# Substitutions in a minibinder against endoribonuclease YbeY

The binder covers a surface of Myxococcota endoribonuclease YbeY where several strands lie beside a helix. The strands present an arginine, a glycine and a phenylalanine, with an aspartate nearby, while the helix mixes charged and hydrophobic side chains. The binder meets this surface with its second and third helices and the loop between them. All structures and effects described here are computed rather than measured, and real binding may differ.

Target sequence: MHANPKIHVCDSLRRHIAPATLRALSRRIRRAAARLHIDDEALATLGVRIVDDREMAALHLRFMGESGPTDVLSFAGEFTGEGPSLGDLAIDWQAVQRQAPVKSPAGFLDEATLLAVHGLAHLLGHDHRDAAEGRRMHQQERRVLRALGVADQPRPYARRLLRSPEDREPEPKQEQESAHD

Starting binder: MSELERKREIIARASAIAERILRGEEPDVEETREAFRELRRAYIAVKGGAYLEEILELAEILQKYLKRMA

Co-folded model of the target and the binder:
Amino acid sequence: MHANPKIHVCDSLRRHIAPATLRALSRRIRRAAARLHIDDEALATLGVRIVDDREMAALHLRFMGESGPTDVLSFAGEFTGEGPSLGDLAIDWQAVQRQAPVKSPAGFLDEATLLAVHGLAHLLGHDHRDAAEGRRMHQQERRVLRALGVADQPRPYARRLLRSPEDREPEPKQEQESAHD
Amino acid sequence: MSELERKREIIARASAIAERILRGEEPDVEETREAFRELRRAYIAVKGGAYLEEILELAEILQKYLKRMA
């Protein structure tokens, strides 16, 4: 049986995101998971929460020990594929609205989908498998987005600019890309 | 067990561990890690309510301990 993951929404946003958008996002997450070879049993363990900027900052600081801007957080479970839990994702809807190249419900859905796929790929890379598996997961992320019809679109900002390796301060960890981590 | 009762149980477990940490004890790392993961999942699934701030406070205590013991 292929159940779409349940998406929890923080109180401040509950009445501001259409149920149809949440259902569409849930379907896209399931389809992305299938293309990432996450079976239904593992997917059933995934937690997904849509949060506002305040909750995202609190999660980033209180659960990760880091501060700074971020749009998606992934909290690795014990084991990808074989463990008791895949993990959890938190997606900042206000960041979705700011970052989406197209400011419309469809554009917001596409941006949220991109963040969710990125978060899923990151969860799979946190199981400490070798670097080759990590690279394979990253390559699959791009393929998954194309299959879902969410190709890289021109955006006012570039992810790499928000987290340039050469411009990282004395190396946090973080943030931003941290922003995705 | 109701969802609310499950969340209260998760909070109580994390709270007991946090109190031991604050007293200078060293609770079992794996037990603490499990409580931390459960606390995170409870936050992810919480629909409003009074527990959110308490969960965040407990998370910070457990997170700092786990980092120190790593």
């Amino acid at each position: 049986m292929h159940a779409n993951p349940k998406i929890h929404v923080c109180d401040s946003l509950r009445r501001h995101i259409a149920p149809a958008t949440l259902r569409a996002l849930s379907r896209r997450i399931r389809r992305a998971a299938a293309r990432l070879h996450i079976d239904d049993e593992a997917l059933a363990t995934l937690g997904v929460r849509i949060v506002d900027d305040r909750e995202m900052a609190a999660l980033h600081l209180r659960f990760m020990g880091e501060s700074g801007p971020t749009d998606v957080l992934s909290f690795a479970g014990e084991f990808t594929g074989e463990g008791p839990s895949l993990g959890d994702l938190a997606i900042d809807w206000q960041a979705v609205q700011r970052q989406a190249p197209v400011k419309s419900p469809a554009g917001f859905l596409d941006e949220a989908t991109l963040l969710a796929v990125h978060g899923l790929a990151h969860l799979l890379g946190h199981d400490h498998r070798d670097a080759a598996e990590g690279r394979r997961m990253h390559q699959q992320e791009r393929r998954v987005l194309r299959a879902l019809g969410v190709a890289d679109q021109p955006r006012p900002y570039a992810r790499r600019l928000l987290r340039s390796p050469e411009d990282r301060e004395p190396e946090p960890k973080q943030e931003q890309e941290s922003a995705h981590d | 067990m109701s969802e609310l009762e499950r969340k209260r149980e998760i909070i109580a477990r994390a709270s007991a561990i946090a109190e031991r940490i604050l007293r200078g004890e060293e609770p079992d790392v794996e037990e603490t890690r499990e409580a931390f993961r459960e606390l995170r999942r409870a936050y992810i699934a919480v629909k409003g309510g009074a527990y959110l701030e308490e969960i965040l406070e407990l998370a910070e205590i457990l997170q700092k301990y786990l980092k120190r013991m790593a």

Each trial alters the reference, meaning the best design up to that point, and is compared with it.

## Trial 1: A45Q

When you put A45Q into the binder, predicted affinity rises. At the end of helix 2, Gln45 rests against target His8 as alanine did, and its backbone now hydrogen-bonds to that residue. Several other contacts rearrange, so the benefit may not be purely local. The substitution is carried forward.

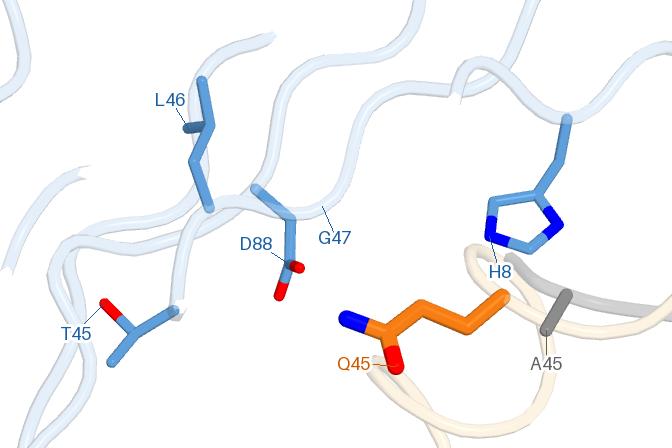
A45Q near target His8 and Gly47, with the old side chain in gray, the new one in orange and target residues in blue. In every panel, a dashed line is a polar contact in that particular model; the text goes by what most predictions agree on, which may be fewer bonds.

## Trial 2: Q45Y

Carrying Q45Y, the binder is predicted to bind better than the reference. Tyr45 lies against both His8 and Gly47 of the target, and binder Ile44 recovers a backbone hydrogen bond to target Arg49. A flat ring probably suits the exposed strand at a glycine. This variant becomes the reference.

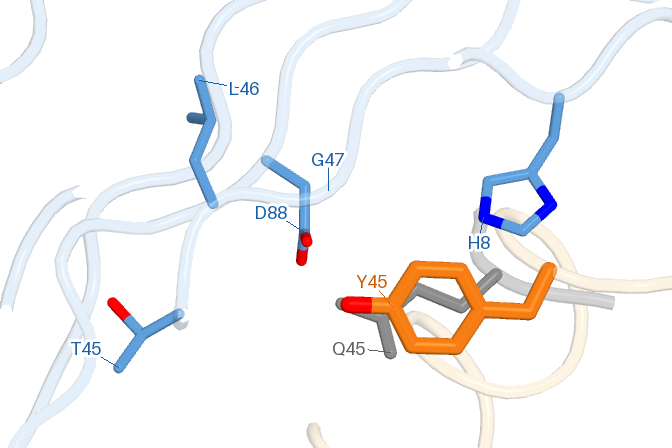
Q45Y with target His8 and Gly47.

## Trial 3: R41Y

Should the binder carry R41Y, its affinity is expected to fall sharply. Arg41, on helix 2, forms a salt bridge with target Asp88 and hydrogen bonds to target Ser85 and the Thr45 backbone. The tyrosine variant cannot be placed reliably, possibly because the charge pairing is gone.

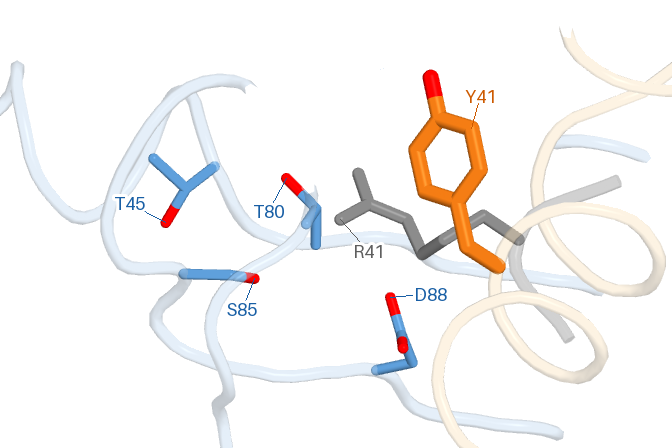
R41Y with target Thr45, Ser85 and Asp88.

## Trial 4: Y43V

Y43V makes predicted binding much weaker. Tyr43, on helix 2, lies across target Arg49, Glu55 and Leu59 and hydrogen-bonds to Glu55. Valine keeps the backbone bond to Arg49 and touches target Leu59 and Phe63, but appears too short to replace the ring and its hydroxyl.

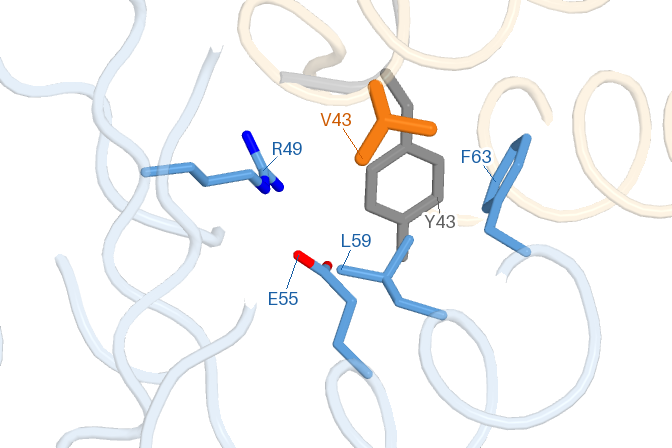
Y43V among target Arg49, Glu55, Leu59 and Phe63.

## Trial 5: Y43K

The binder with Y43K is predicted to underperform the reference by a wide margin. No dependable bound arrangement emerges. Lysine could in principle pair with target Glu55, but it lacks tyrosine's broad face and would bring positive charge close to target Arg49.

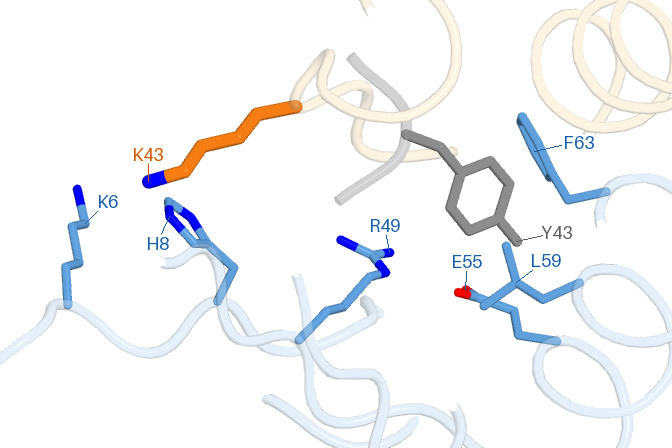
Y43K laid onto the earlier design's pose, with target Arg49, Glu55 and Leu59.

## Trial 6: L52Q

It would seem that L52Q leaves computed affinity far lower. Leu52, on helix 3, only grazes target Glu55. Glutamine hydrogen-bonds to it, yet binder Gly48 and Gly49 lose their backbone bonds to target Asp11. Leucine may therefore serve mainly to hold the neighbouring loop in position.

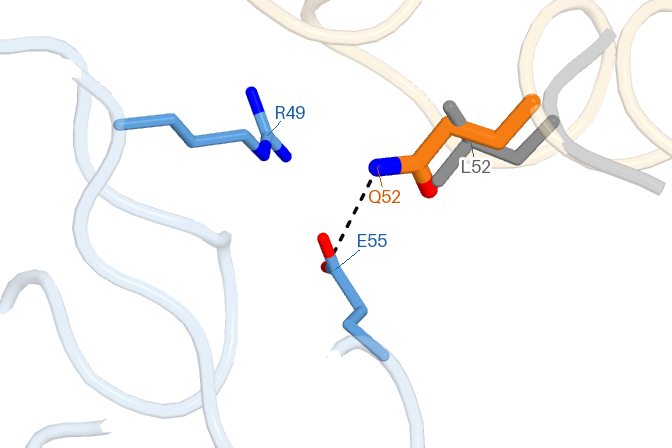
L52Q beside target Arg49 and Glu55.

## Trial 7: V46S

When you put V46S into the binder, modelled affinity rises substantially. Either residue at this loop position bonds to target Arg49 through its backbone. Elsewhere, binder Gln63 gains contact with target Met64, and binder Gly48 loses its bond to target Asp11. These changes hardly explain so large a gain, though a small polar residue may fit the turn better. Ser46 joins Tyr45 in the reference.

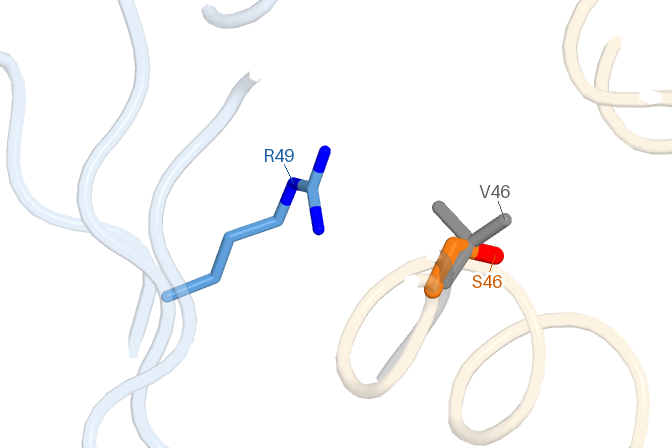
V46S beside target Arg49.

## Trial 8: L56K

Carrying L56K, the binder is severely impaired in predicted binding. Leu56, on helix 3, nestles against target Ala58, Arg62 and Phe63. Lysine finds no lasting partner, and the binder docks differently. A positive charge is probably unwelcome on a hydrophobic patch bordered by arginine.

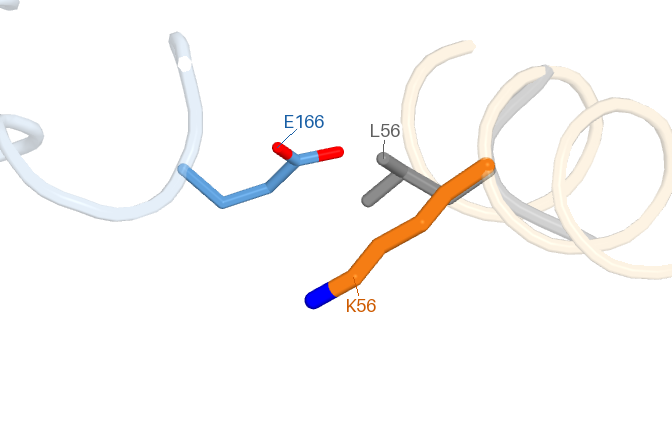
L56K with target Glu166, the old binder laid onto the new pose.

## Trial 9: R41E

Should the binder carry R41E, its computed affinity will drop steeply. The salt bridge to target Asp88 disappears, glutamate makes no stable contact, and the binder shifts. Together with R41Y, this suggests that the site calls for a positive charge.

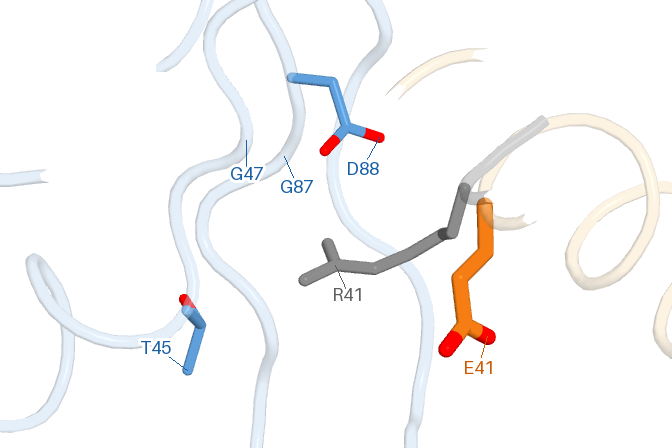
R41E with target Thr45 and Asp88.

## Trial 10: L52P

L52P makes modelled binding far weaker. Leucine brushes target Arg49 and Glu55, while proline has no consistent contact. So small a loss does not account for the result, but proline may distort helix 3 or, like glutamine, fail to support the loop.

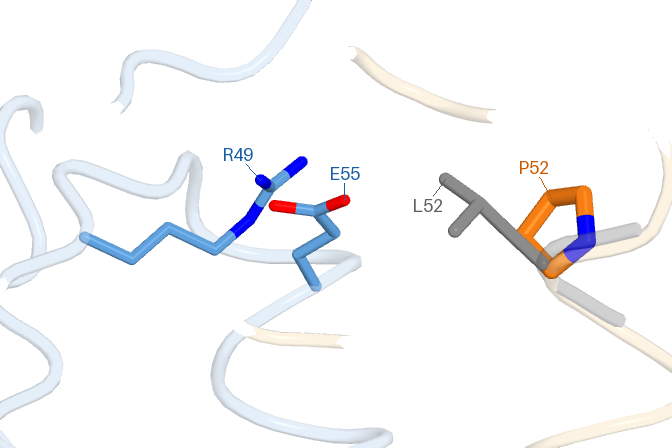
L52P beside target Arg49 and Glu55.

## Trial 11: A59L

The binder with A59L is expected to fall far short of the reference. Both residues touch target Phe63 from helix 3, but with leucine the binder shifts, and its Phe36, Leu39 and Arg40 all lose that ring. The extra bulk seems to crowd the pocket that receives it.

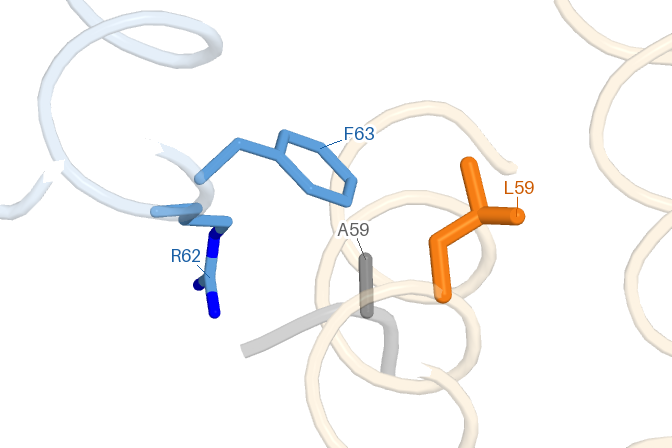
A59L with target Arg62 and Phe63.

## Trial 12: I44R

I44R appears to leave predicted affinity much lower. Ile44, on helix 2, sits against target Gly47, Arg49 and Asp88, with a backbone bond to Arg49. The arginine variant has no reliable placement. A long, charged side chain may not fit this close to Arg49, even with Asp88 nearby.

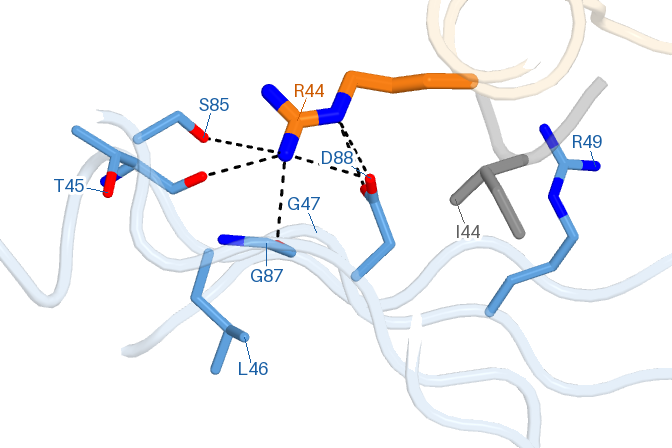
I44R among target Gly47, Arg49 and Asp88.

## Trial 13: S46Y

When you put S46Y into the binder, expected affinity falls heavily. Serine's backbone bond to target Arg49 is lost, and tyrosine merely skims target His8 and Glu82. Binder Tyr43 and Ile44 also lose their backbone bonds to Arg49, suggesting that a large ring displaces the whole turn.

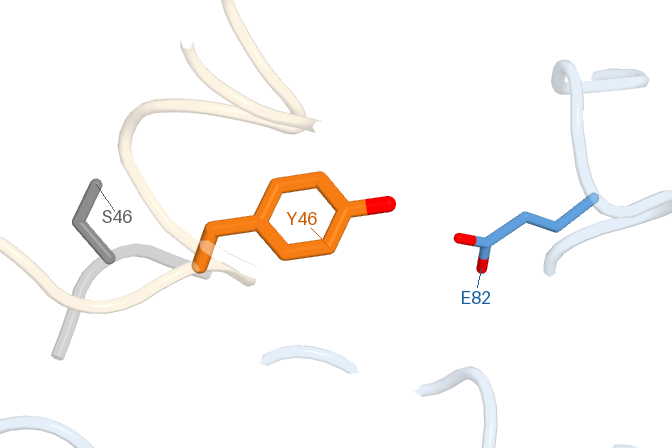
S46Y with target Glu82, the old binder laid onto the new pose.

## Trial 14: L39F

Carrying L39F, the binder is predicted to bind far worse than the reference. Phenylalanine contacts target Phe63 from helix 2, as leucine does. However, binder Tyr43 now touches Phe63 too and gives up its packing and backbone bond with target Arg49, which may be the main cost.

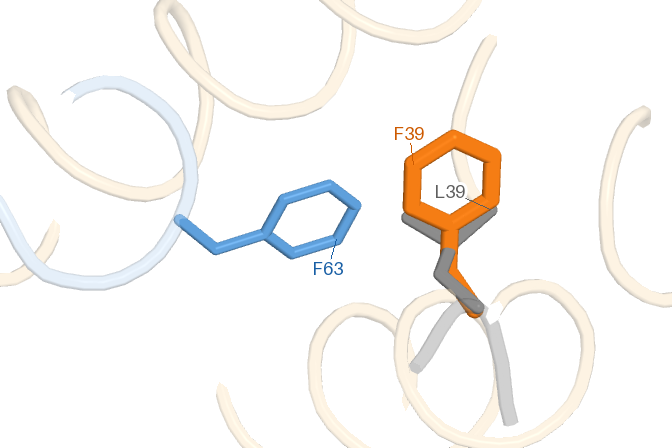
L39F beside target Phe63.

## Trial 15: F36W

Should the binder carry F36W, its predicted affinity will hold roughly steady. Tryptophan keeps this helix 2 position against target Phe63 and adds a hydrogen bond to that residue's backbone. There seems to be room for a larger ring but no clear benefit, so the reference retains Phe36.

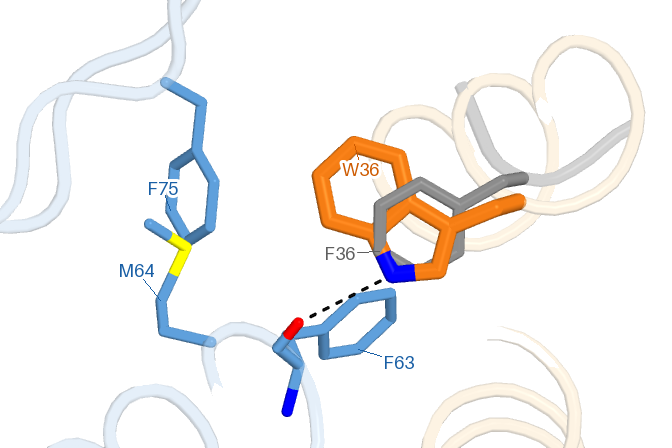
F36W with target Phe63, Met64 and Phe75.

## Trial 16: Y43V

Y43V, now alongside Ser46, again makes computed binding much weaker. Valine keeps the backbone bond to target Arg49 and the contact with target Leu59, but loses the packing against Arg49 and all contact with target Glu55. The altered loop apparently cannot compensate for the missing tyrosine.

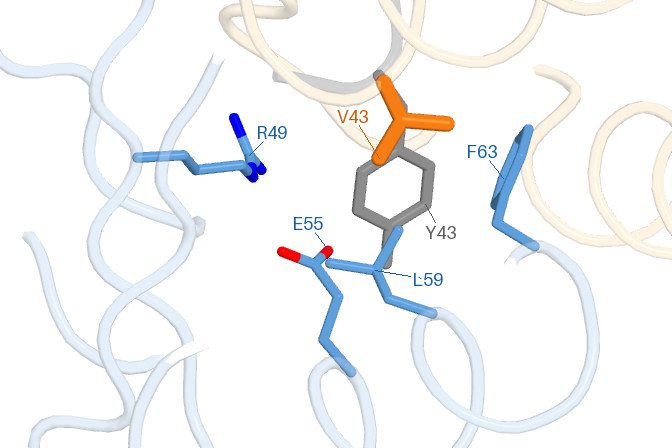
Y43V with target Arg49, Glu55, Leu59 and Phe63.

## The design with A45Y + V46S

The best design overall carries A45Y + V46S, with position 45 reached by way of glutamine. It is predicted to bind far better than the starting binder, and its interface is modelled with confidence.

Final binder: MSELERKREIIARASAIAERILRGEEPDVEETREAFRELRRAYIYSKGGAYLEEILELAEILQKYLKRMA

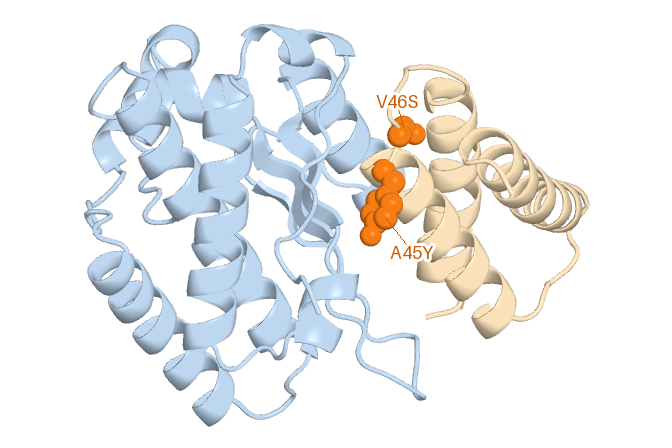
The whole final complex, with the target in pale blue, the binder in pale orange and the side chains of A45Y + V46S as orange spheres.

## What the target wants from a binder

Over the target's strands, the predictions favor a binder with Arg41 to pair with target Asp88, a compact hydrophobic Ile44, and an aromatic Tyr45 covering target His8 and Gly47. Binder Tyr43 bridges target Arg49 and Glu55. The backbones of binder residues 43, 44 and 46 all bond to that arginine, and a small serine does best at 46.

Along the target's helix, the predictions favor enclosing Phe63 with binder Leu39, Leu56, a small Ala59 and either phenylalanine or tryptophan at 36. Binder Glu53 and Glu60 pair with target Arg62, although neither is varied here. Binder Leu52 is worth keeping despite its slight contact.

In the binder, the predictions argue against added bulk at 39, 46 or 59, positive charge at 43, 44 or 56, and removing either the charge at 41 or the ring at 43. An extra hydrogen bond, as at 36 or 52, does not by itself improve predicted binding.